Client: A leucine flanked by two asparagines marks the site on our target, the flagellar brake protein YcgR from Thauera aminoaromatica.

The target sequence is: MAELSTPSPASPAPLDGGRGDELEKFTLRGARQILQLLQDLITHRGLITAHTGGGHSFMTAVLKVDEERGRVVLDPSPDPQANRRALAAPRLTCVTQLDGIRIQFPLVGLGEGQDKGRPALFAPLPAEMLRLQRREFYRLQVPLAHELSCLLKAEDLARKPVEVSARVIDIGAGGVAVVVPTGAAEFVIGGTLPACRLALPDGEPIELDLEVRNLNRQTQRNGTEQLRVGLRFAALPRAADTRIQRYIFKTERALNAKARGGL

The starting nanobody, numbered sequentially along its chain, is: DVQLVESGGGLVQAGGSLRLSCAASGFTFSSYAMYWGRQAPGKGREWVSGISSGGGSTAYASSVKGRFTISRDNAKNTLYLQMNNLKPEDTALYYCAKQTWESGEFPYWGQGTQVTVSS

Consultant: Every structure and change in binding we discuss is computed, with nothing measured.

Client: How does T58->E + W101->Y alter target recognition?

Consultant: Predicted recognition improves greatly. The starting design has no reliable pose. Now E58 in CDR2 forms a salt bridge with target R159. In CDR3, Y101 lies against target L215, N216, R217 and L227, pairing its backbone with R217. Either replacement could be responsible, and both enter the current lead.

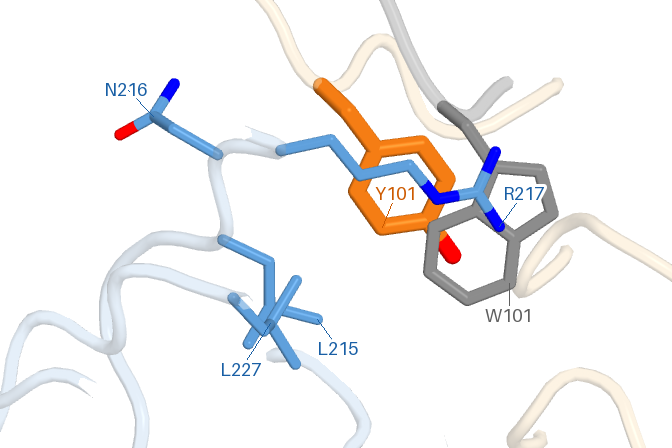
Binder W101->Y, with the old side chain gray, the new one orange, and target L215, N216, R217 and L227 blue. In every panel, a dashed line is a polar contact in that particular model; the text goes by what most predictions agree on, which may be fewer bonds.

Client: Does E58->T + S103->W + E105->T hold the target more tightly?

Consultant: Seemingly not; its predicted grip loosens sharply. The salt bridge disappears, as does S103's backbone hydrogen bond to target H51, while bulky W103 only grazes target N216. The binder shifts, and CDR2 loses more contact with target E186 than it gains.

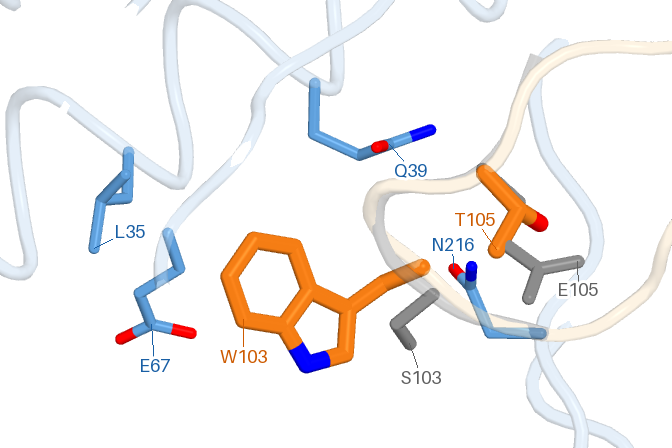
S103->W + E105->T with target L35, Q39, E67 and N216, the old binder overlaid on the new pose.

Client: Is G54->Y + Q99->L + Y101->Q + E102->L an improvement?

Consultant: No, it's a large predicted step backward, leaving no dependable pose. In the current lead, G54's backbone bonds to target E186, while Q99 and Y101 rest on target L215. Losing the aromatic ring may matter, but the four replacements cannot be separated.

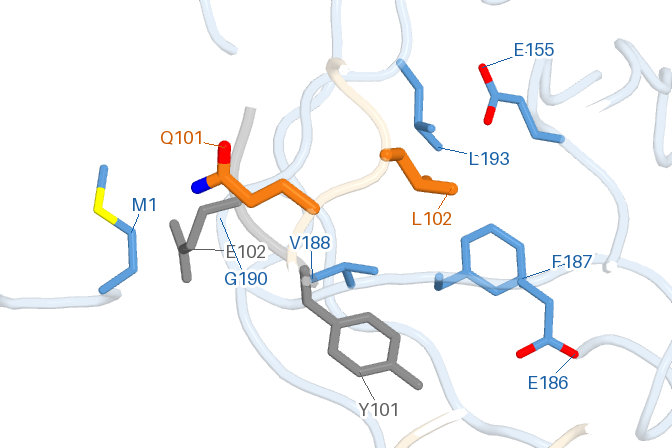
Y101->Q + E102->L with target E186, F187 and V188, the old binder overlaid on the new pose.

Client: What should I expect from S31->E + G54->Y + Q99->W + E105->T?

Consultant: Binding is likely much impaired. W99 reaches target I189 and N214, but position 31 loses its backbone bond to target R217, and CDR2 loses backbone bonds to target E186 as the pose moves. That turn may need glycine's flexibility.

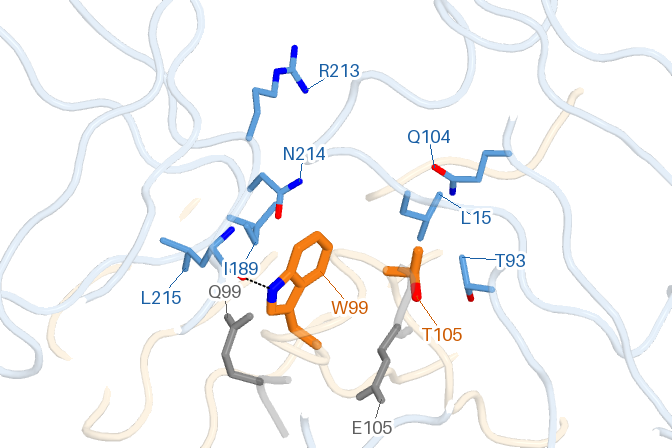
Q99->W + E105->T with target T93, I189, N214 and L215.

Client: Evaluate E58->T + T100->D + Y101->W + S103->V: better, worse or equivalent?

Consultant: A slightly better binder, as modelled. The salt bridge with target R159 goes, and D100 and V103 make little contact. However, the binder resettles so that Q99 and G104 hydrogen-bond to target L215's backbone, and E102's backbone to target N216. These bonds may offset the loss. This mutant becomes the current lead.

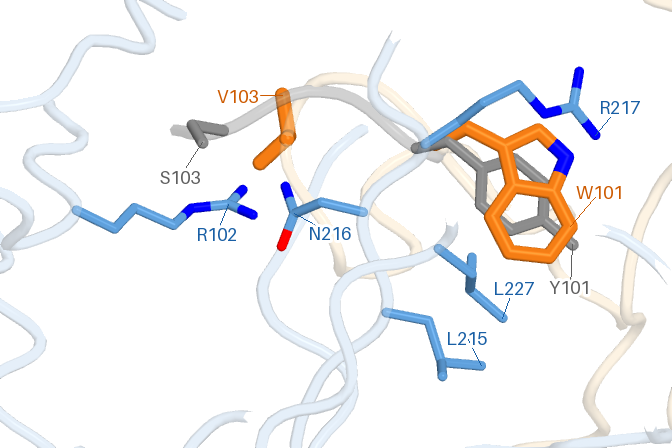
Y101->W + S103->V with target L215, N216, R217 and L227, the old binder overlaid on the new pose.

Client: Is G55->S + V103->S a gain, a loss or neutral?

Consultant: Probably a loss in predicted binding. S55 preserves the backbone bonds to target R159 and E186, and S103 adds one to target N216. The cost may lie nearby: G104 stops pairing with target L215, and E105 loses its salt bridge to target R134.

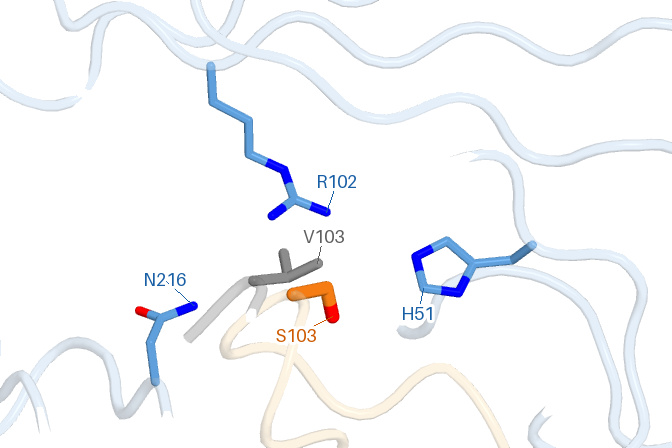
V103->S with target H51, R102 and N216.

Client: What does Q99->S + V103->S do to recognition?

Consultant: Predicted recognition worsens greatly, and no convincing pose remains. V103 has little contact to lose, but Q99 bonds to target L215's backbone. Serine may be too short to reach it.

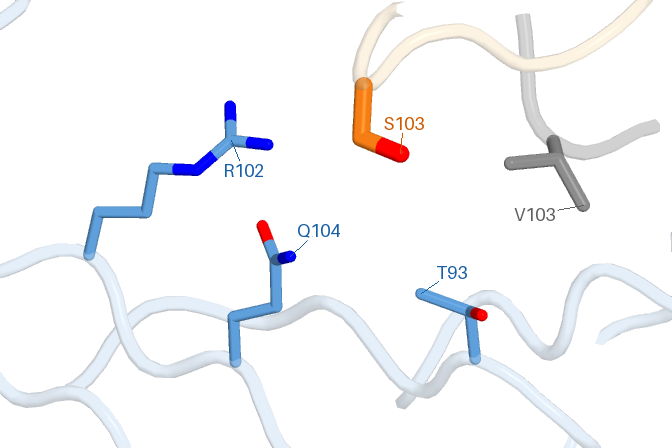
V103->S with target T93, R102 and Q104, the old binder overlaid on the new pose.

Client: Does W101->Y + V103->W + E105->Q tighten the hold?

Consultant: Seemingly not; the modelled grip stays similar. Tyrosine covers the same patch as tryptophan, and W103 adds packing against target V95 and Q97. Uncharged Q105 trades salt bridges with target R102 and R134 for a hydrogen bond to R134, while Q99 loses its bond to target L215. The effects may cancel, and the current lead stays.

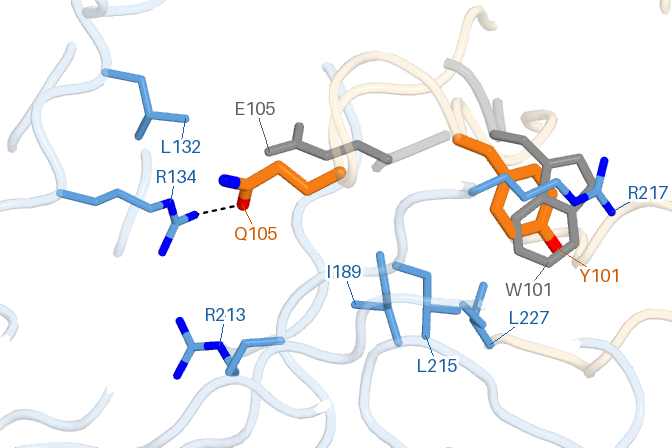
W101->Y + E105->Q with target R134, L215, R217 and L227.

Client: Does W101->Y + P107->Q improve on the current lead?

Consultant: Yes, it's a predicted improvement, and both replacements carry forward. Y101 retains the aromatic packing and adds a backbone bond to target N216. As the pose shifts, position 107 leaves target P12 and A13 for G17, and Q99 settles against target L215. A closer fit along that strand may explain it, though neither replacement earns credit alone.

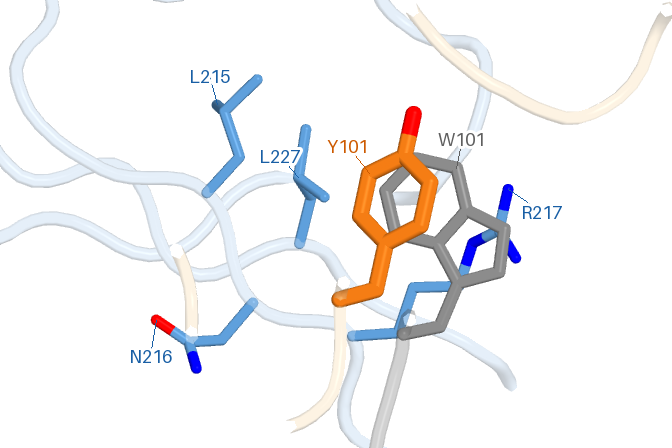
W101->Y with target L215, N216, R217 and L227.

Client: What is the expected outcome of V103->W + E105->T + Q107->D?

Consultant: Predicted binding is likely impaired, with some doubt. Positions 103 and 105 only skim the target before and after. The pose moves, and the shorter, charged D107 loses glutamine's contact with target G17, a possible cause.

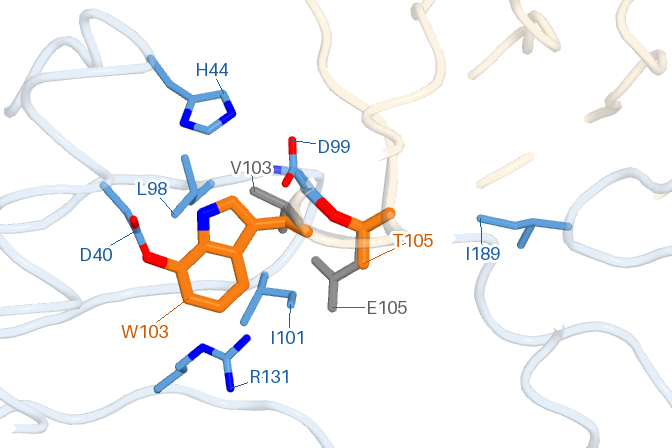
V103->W + E105->T with target L98, I101, R131 and I189, the old binder overlaid on the new pose.

Client: Is V103->W + E105->D + Q107->P better, worse or equivalent?

Consultant: It's predicted to be a worse binder. W103 gains contact with target V95, Q97 and R102, but in the altered pose P107 makes no lasting contact and Q99 loses its bond to target L215. The added packing apparently cannot compensate.

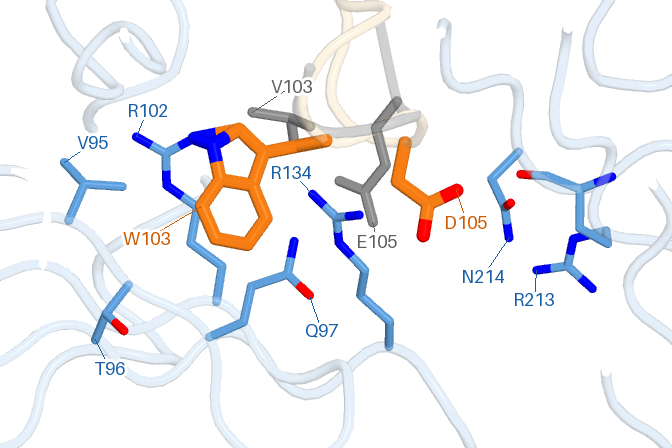
V103->W + E105->D with target V95, Q97, R102 and R134, the old binder overlaid on the new pose.

Client: How would you label V103->W + E105->Y + Y108->I?

Consultant: A slight predicted loss. Two previously marginal positions engage: W103 meets target P14 and R102, and Y105 meets target R134 and N214. I108 still touches target L15, but its backbone pairing moves from there to A13. These contacts don't readily explain the decline.

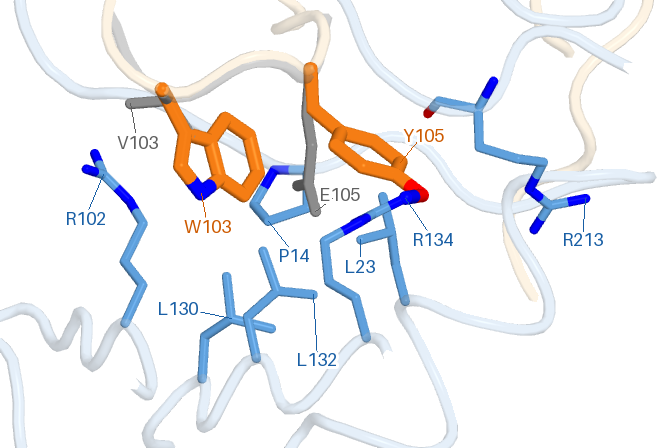
V103->W + E105->Y with target P14, R102 and R134, the old binder overlaid on the new pose.

Client: How does recognition change with Y101->W + V103->S + Q107->D?

Consultant: It worsens sharply in the prediction, with no trustworthy pose. The replacements alter Y101, on target L215 and R217, and Q107, on target G17. Since tryptophan fits at 101 in an earlier lead, the other replacements or the combination may be responsible.

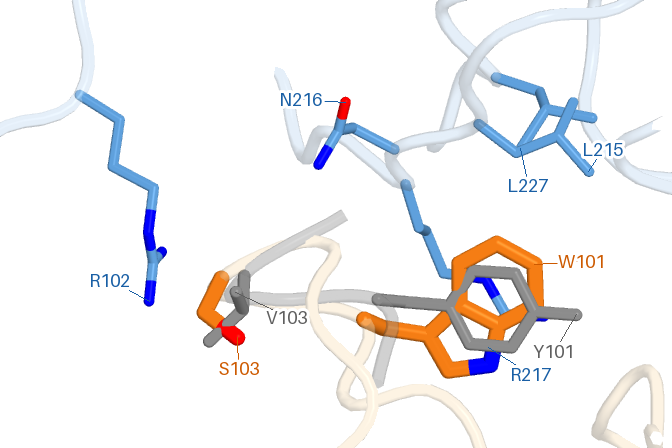
Y101->W + V103->S with target L215, N216, R217 and L227, the old binder overlaid on the new pose.

Client: Does I51->Y + S53->H + Q99->T grip more tightly?

Consultant: Seemingly not; the predicted grip is far looser, and no clear pose emerges. I51 only brushes target R159 and V188, and S53 target E186, so larger rings might distort CDR2. Threonine may also fall short of target L215, which Q99 reaches.

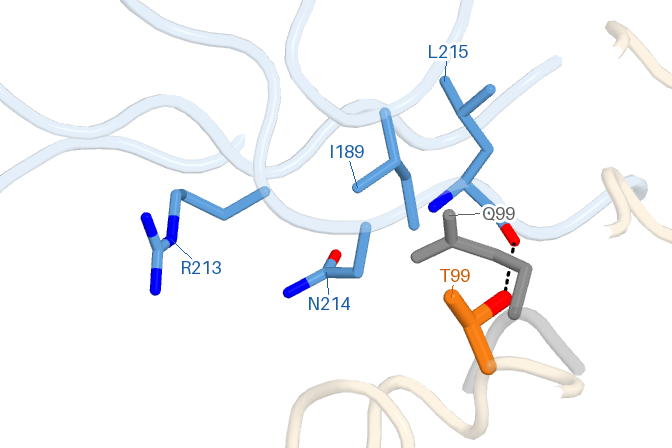
Q99->T with target I189, N214 and L215, the old binder overlaid on the new pose.

Client: Which design comes out best?

Consultant: The one carrying T100->D + W101->Y + S103->V + P107->Q, with position 58 back to threonine. It is predicted to bind far better than the start.

Its sequence is: DVQLVESGGGLVQAGGSLRLSCAASGFTFSSYAMYWGRQAPGKGREWVSGISSGGGSTAYASSVKGRFTISRDNAKNTLYLQMNNLKPEDTALYYCAKQDYEVGEFQYWGQGTQVTVSS

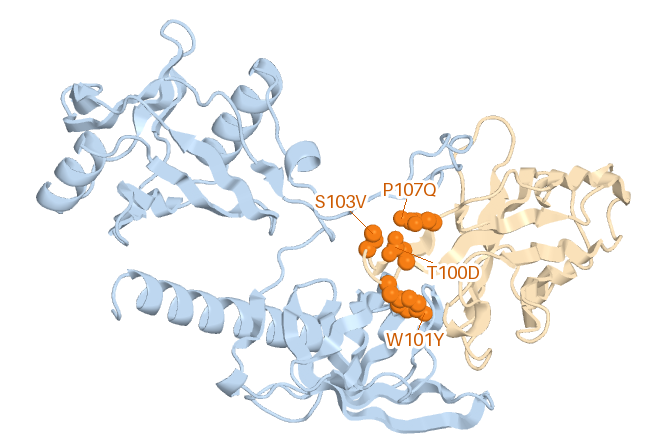
The final complex, with the target pale blue, the binder pale orange, and side chains differing from the start as orange spheres.

Client: What does this target want from a binder?

Consultant: The predictions favor a CDR3 that hydrogen-bonds along target L215 to R217, with glutamine at 99 and an aromatic ring at 101 covering target L215, R217 and L227. They also favor small glycines and serines in CDR2, whose backbone can close around target E186. Around these, binder Y35 and F106 cover target I189, while Y108 and W109 meet target L15 and P14. A salt bridge from position 58 appears dispensable.

They argue against replacing binder Q99 or enlarging G54, and against exchanging V103 for serine or Q107 for aspartate, although each is tested only alongside other replacements. No mutant with tryptophan at 103 improves, so extra bulk there seems less useful than preserving the backbone hydrogen bonds.